Scientist: What surface does this nanobody cover on its target, a Campylobacter RNA-binding protein?

Colleague: An isoleucine-rich helical face, the neighbouring strand edge and a lysine-bearing loop.

Scientist: Here is the target: MIKEFLKQYAMLIAEYPEKVTIEEIQHEDNFVEIIITADKSDTGKLIGRDGRIINAIKTVISAYKSKNKTSYKVNIKALEE

And the starting nanobody: QVQLQESGGGSVQPGGSLTLSCAASGYTAHIYEMGWFRQAPGKENEGVAAIRWRSGGITYADSVKGRFTISRDNAKDTVYLRMNSLKPEDTAIYYCASIDVDLEELTVPLYWGQGTQVTVSS

The predicted pose of the binder on its target:
Amino acid sequence: MIKEFLKQYAMLIAEYPEKVTIEEIQHEDNFVEIIITADKSDTGKLIGRDGRIINAIKTVISAYKSKNKTSYKVNIKALEE
Amino acid sequence: QVQLQESGGGSVQPGGSLTLSCAASGYTAHIYEMGWFRQAPGKENEGVAAIRWRSGGITYADSVKGRFTISRDNAKDTVYLRMNSLKPEDTAIYYCASIDVDLEELTVPLYWGQGTQVTVSS
């Protein structure tokens, strides 16, 4: 699933992979929010200019066979203490 | 918050040409990359071509290199896919997609258009 792939990818990039968690929220209008929580020092790495998480999203949607297109929003949050 | 509208699909003979367009509307200030995906019946989505909004960097799938050209109208939030030397295997629904990046909110929205059919058959 997209959630599991994004989690594995985020853990591969993160300096603190053990802190990475991921959550999927189904919204109305065929819209899914994916929340990736990571250490504060890792949030910039995940989203960054080089498109690391962006490339992961593109890879997953290239493999997706859905007849209806689902819009996604990937939200990256720092782990709060 | 971005809406995408494709146009330009249709039927053409092998070797023919078509140009697809995709107009973005709504809040387009955060667009990072726009591009085209295609899906043939029973197959997975395949990325076709993409253009980075700021740098103008372009990528193509190997299957379309040399035949397809992606471009952007600098005055509009519109991208084009010029398809030449079309083959039956290019038959698919072609979808425009945008990836936006908001570095302050740390979000990456993905938006899809409705798709436009391209059919290549003799």

How do they fit together?

Colleague: Numbering each chain sequentially, binder CDR3 residues 106, 108 and 110 pair backbone to backbone with target I76, V74 and Y72. CDR3 side chains cover target I47, I54, I57 and I61, binder E33 forms a salt bridge with target K58, and the framework meets the loop around target K65. All structures here are computed, and each binding change is a model's judgement of the interface, with nothing measured.

Scientist: What does the mutation V101R, in CDR3, do?

Colleague: It is predicted to diminish binding. The valine rests against target I47 and I54, while the arginine variant cannot be placed reliably. Putting a charge beside those hydrophobic residues may be costly in this design.

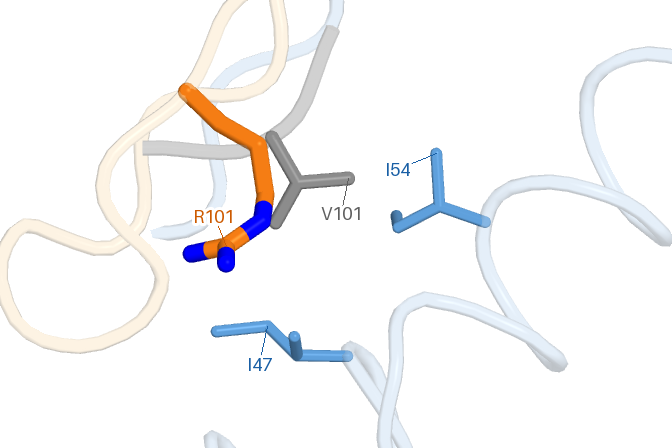
V101R beside target I47 and I54, with the old side chain gray, the new one orange and target residues blue. In every panel, a dashed line is a polar contact in that particular model; some don't hold up in repeat predictions, and the text doesn't count them.

Scientist: And L110Q, later in CDR3?

Colleague: That variant is a poorer predicted binder than the baseline, still the starting design. Leucine lies against target I61 and Y72. Glutamine yields no dependable pose, but its polar amide presumably suits that greasy site badly.

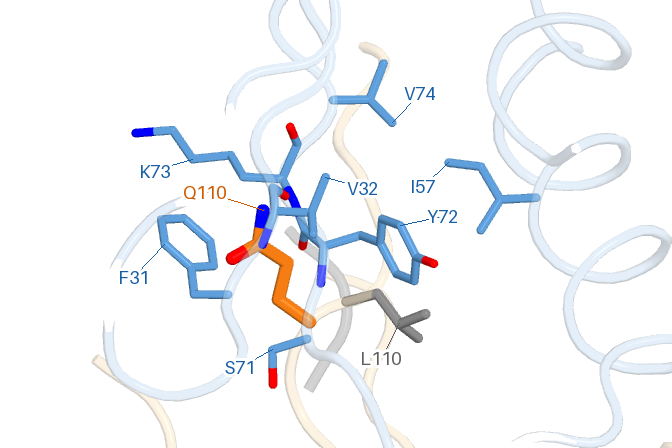
L110Q overlaid on the earlier pose, near target I57, Y72 and V74.

Scientist: What about I99V, early in CDR3?

Colleague: It is predicted to be damaging. Isoleucine touches target I54 and K58. Valine is a carbon shorter and may not reach as well, though its pose is too uncertain to tell.

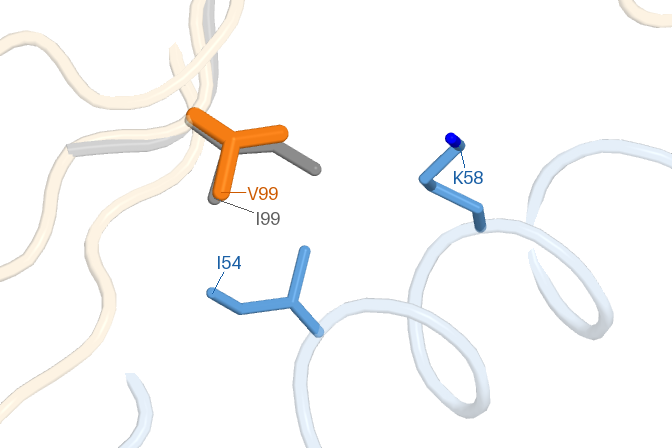
I99V overlaid on the earlier pose, with target I54 and K58.

Scientist: How does L110F fare?

Colleague: It is predicted to boost binding and becomes the baseline. The side chain trades target Y72 for I57, keeping I61 and the backbone pairing. A larger nonpolar ring probably fills the space between helix and strand better. Elsewhere, binder N45 gains a hydrogen bond to target K69 and binder W112 engages target T70 and S71, while binder V101 loses target I47.

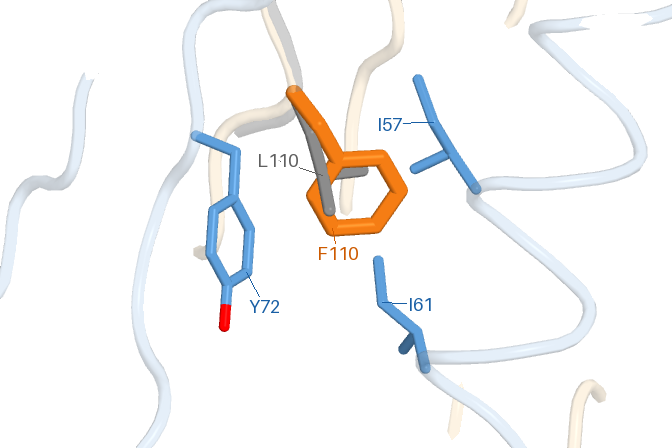
L110F among target I57, I61 and Y72.

Scientist: What happens with L106I, in mid-CDR3?

Colleague: This gives a poorer predicted binder. Both isomers touch target I47 and I76 and pair with the I76 backbone, so the contacts offer no explanation. Branching close to the backbone might fit awkwardly here.

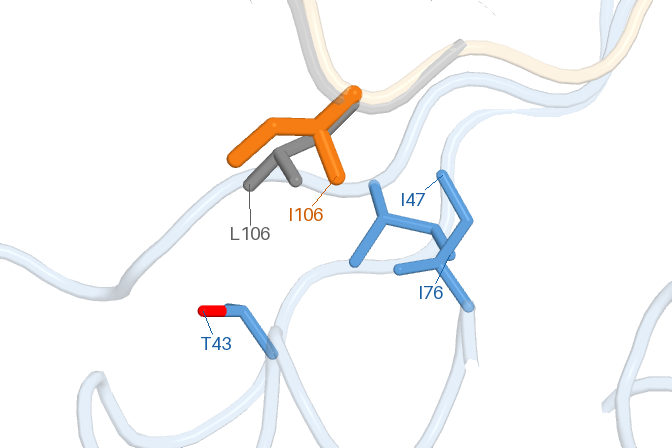
L106I with target T43, I47 and I76.

Scientist: And F110Y, which adds a hydroxyl?

Colleague: The mutation is predicted to diminish binding. The ring leaves target I57 for K58, suggesting that the hydroxyl is unwelcome among the isoleucines. Binder F37, Q39 and E44 lose contacts with target I61, K65 and A63, respectively, and binder R52 comes near the like charge of target K58.

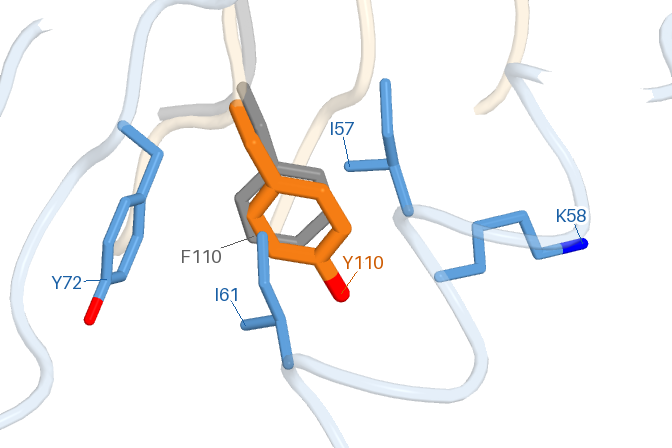
F110Y with target I57, K58, I61 and Y72.

Scientist: What about Y32V, in CDR1?

Colleague: It is predicted to be severely damaging. Tyrosine leans on target I54, and with valine no trustworthy pose emerges. The ring may be needed to cover that isoleucine or to support the binder's loops.

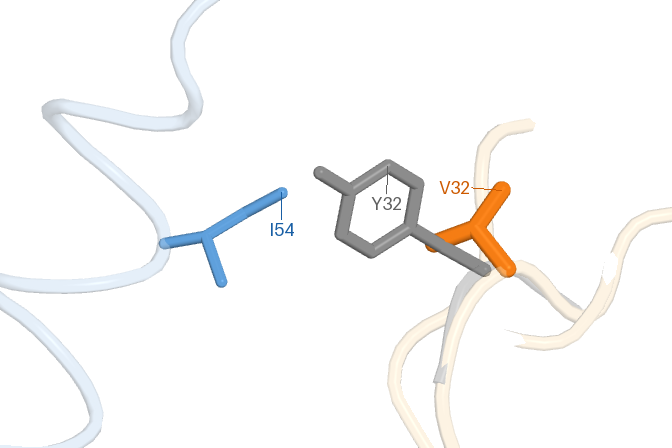
Y32V overlaid on the earlier pose, beside target I54.

Scientist: How about P109T, in CDR3's paired stretch?

Colleague: That is a much better predicted binder, and it carries forward with F110. Proline only grazes target Y72 and K73, whereas threonine settles against K73. Threonine also favors strand geometry and restores a backbone NH, so it plausibly steadies the pairing on either side.

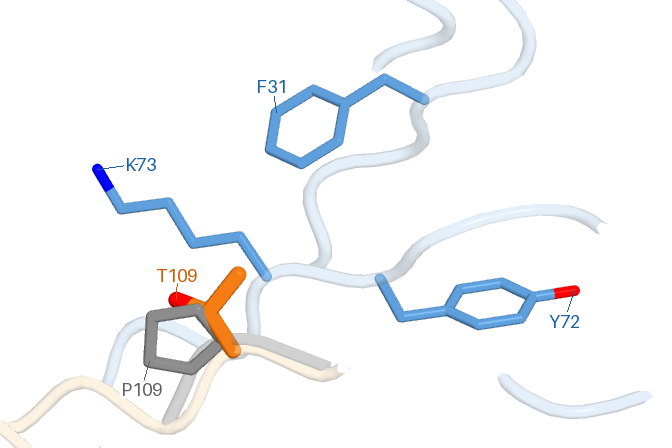
P109T near target F31, Y72 and K73.

Scientist: What does T109Q do there?

Colleague: Relative to threonine, it is predicted to diminish binding. Glutamine still touches target K73, but the backbone of binder W112 loses its hydrogen bond to target S71. A flexible, unbranched side chain may hold the strand less firmly.

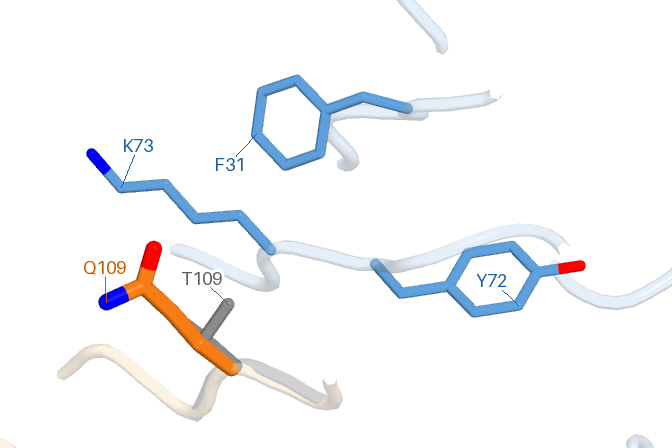
T109Q near target F31, Y72 and K73.

Scientist: And T109R?

Colleague: It makes a far poorer predicted binder, with no reliable pose to inspect. Threonine's partner is target K73, so repulsion between positive charges is a reasonable guess.

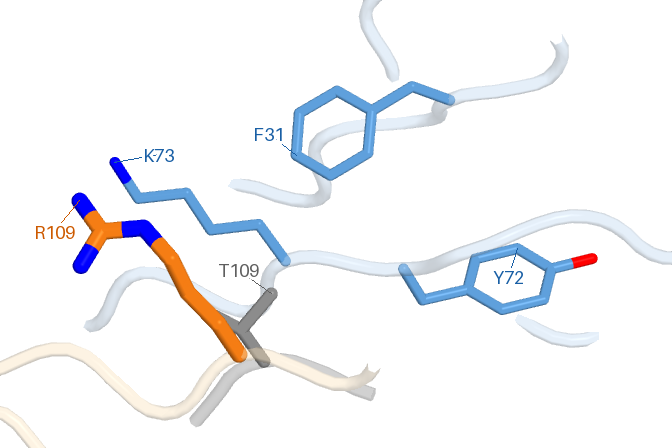
T109R overlaid on the earlier pose, near target F31, Y72 and K73.

Scientist: What does V101R do on the present baseline?

Colleague: Here it is predicted to be advantageous, and it is kept. Valine now only brushes target I54. Arginine reaches a target loop, hydrogen bonding to the G48 and R49 backbone and lying along R49, while binder V108 picks up target I54. Perhaps F110 and T109 secure CDR3 enough to accommodate the arginine, though these variants cannot separate their roles in the reversal.

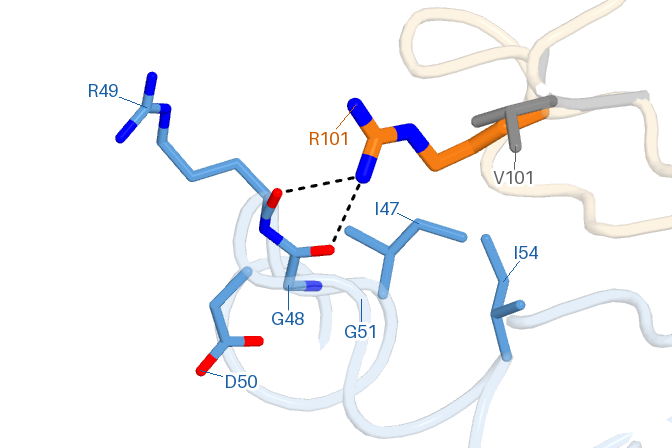
V101R with target I47, G48, R49, D50, G51 and I54.

Scientist: What about T107L, also in the paired stretch?

Colleague: Binding is predicted to diminish. Either residue contacts target K73 and N75, so the contacts leave the loss unexplained. Threonine may better suit a strand with such polar neighbours.

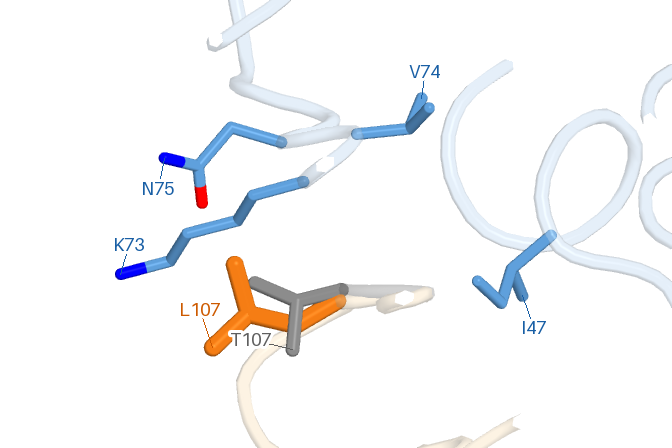
T107L with target I47, K73, V74 and N75.

Scientist: How does L106Y compare?

Colleague: It is predicted to be tolerated, scoring about level, so the baseline keeps leucine. Tyrosine retains target I47, I76 and the backbone pairing, and also touches T43. There seems to be room for a ring, which like leucine does not branch at its first carbon, but no clear reward.

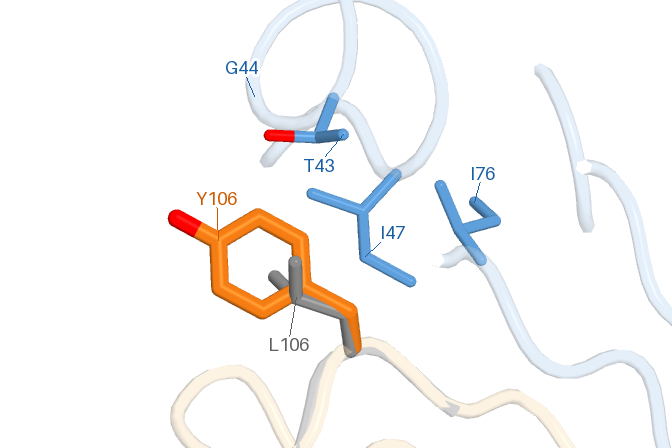
L106Y with target T43, G44, I47 and I76.

Scientist: And F110V?

Colleague: It is a poorer predicted binder. Valine keeps the pairing with target Y72, and its backbone bonds to S71, but it gives up I57 and I61, probably being too short. Several framework contacts go too, and new contacts from binder R101 and V108 to target I47 apparently do not compensate.

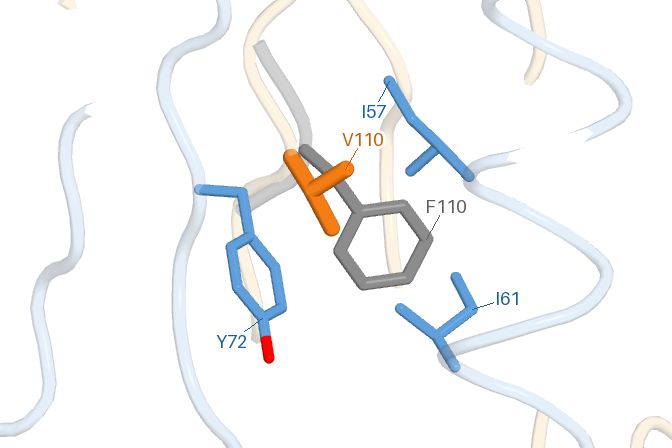
F110V with target I57, I61 and Y72.

Scientist: What is the effect of I99Y?

Colleague: The mutation is predicted to be damaging. Tyrosine touches target I54 and K58 just as isoleucine does, but binder V108 shifts from target I57 to I53. With valine also losing out, position 99 seems to prefer a side chain of about isoleucine's size.

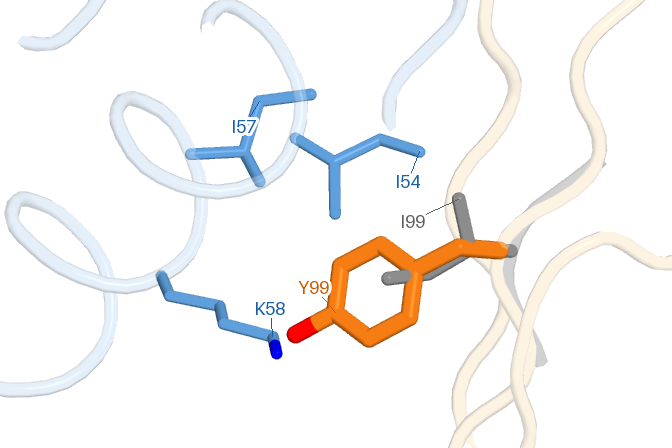
I99Y with target I54, I57 and K58.

Scientist: What about V108Y, at the centre of the pairing?

Colleague: It is predicted to diminish binding sharply. Valine sits on target I54 and I57. Tyrosine keeps I54, reaches I47 and I53 and hydrogen bonds to the I47 backbone, but abandons I57. Binder Q39 and W112 lose hydrogen bonds to target S66 and S71, so the ring may be levering the binder out of position.

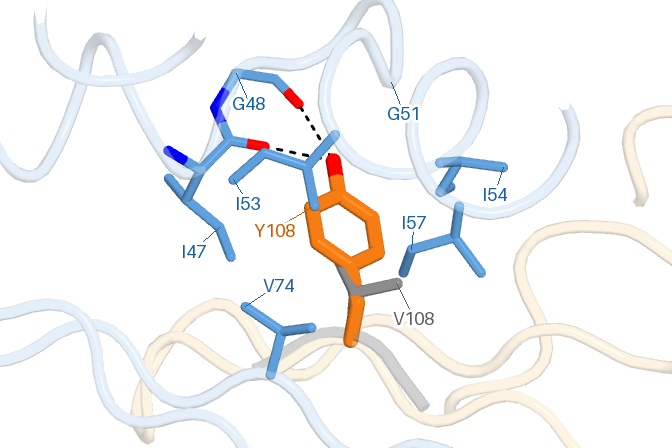
V108Y with target I47, I53, I54, I57 and V74.

Scientist: Which design comes out best overall?

Colleague: The one combining V101R, P109T and L110F. It has a confidently modelled interface and is a far better predicted binder than the start, though real binding remains unknown.

Its sequence is: QVQLQESGGGSVQPGGSLTLSCAASGYTAHIYEMGWFRQAPGKENEGVAAIRWRSGGITYADSVKGRFTISRDNAKDTVYLRMNSLKPEDTAIYYCASIDRDLEELTVTFYWGQGTQVTVSS

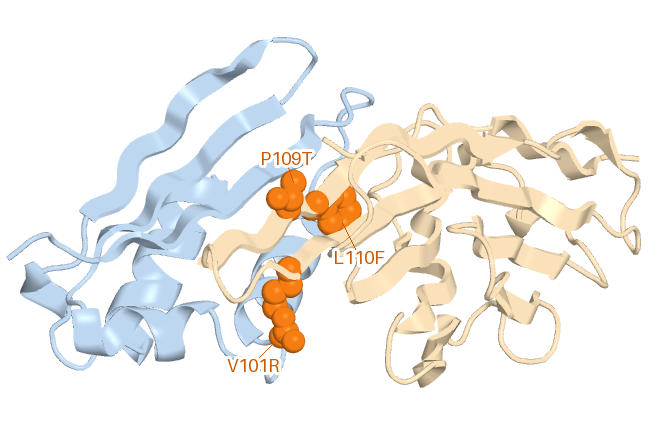
The final complex, with the target pale blue, the binder pale orange and side chains that differ from the start as orange spheres.

Scientist: So what does this target want from a binder?

Colleague: The predictions favor a CDR3 that pairs with the target's strand from Y72 to I76 while covering the helical isoleucines with well-sized hydrophobic groups. On the binder, that means phenylalanine at 110, compact valine at 108, isoleucine at 99, leucine or tyrosine at 106, and CDR1's tyrosine at 32. Threonines at 107 and 109 suit the polar side of the strand, near target K73. Arginine at 101 can bond to the target's G48 and R49 backbone, but is favored only in the design already carrying T109 and F110. The E33 salt bridge and framework contacts remain in the final model, although no variant tests them directly.

On the binder, the predictions argue against polar or small residues at 110, rings at 99 and 108, valine at 32 or 99, isoleucine at 106, leucine at 107, and proline, glutamine or especially arginine at 109.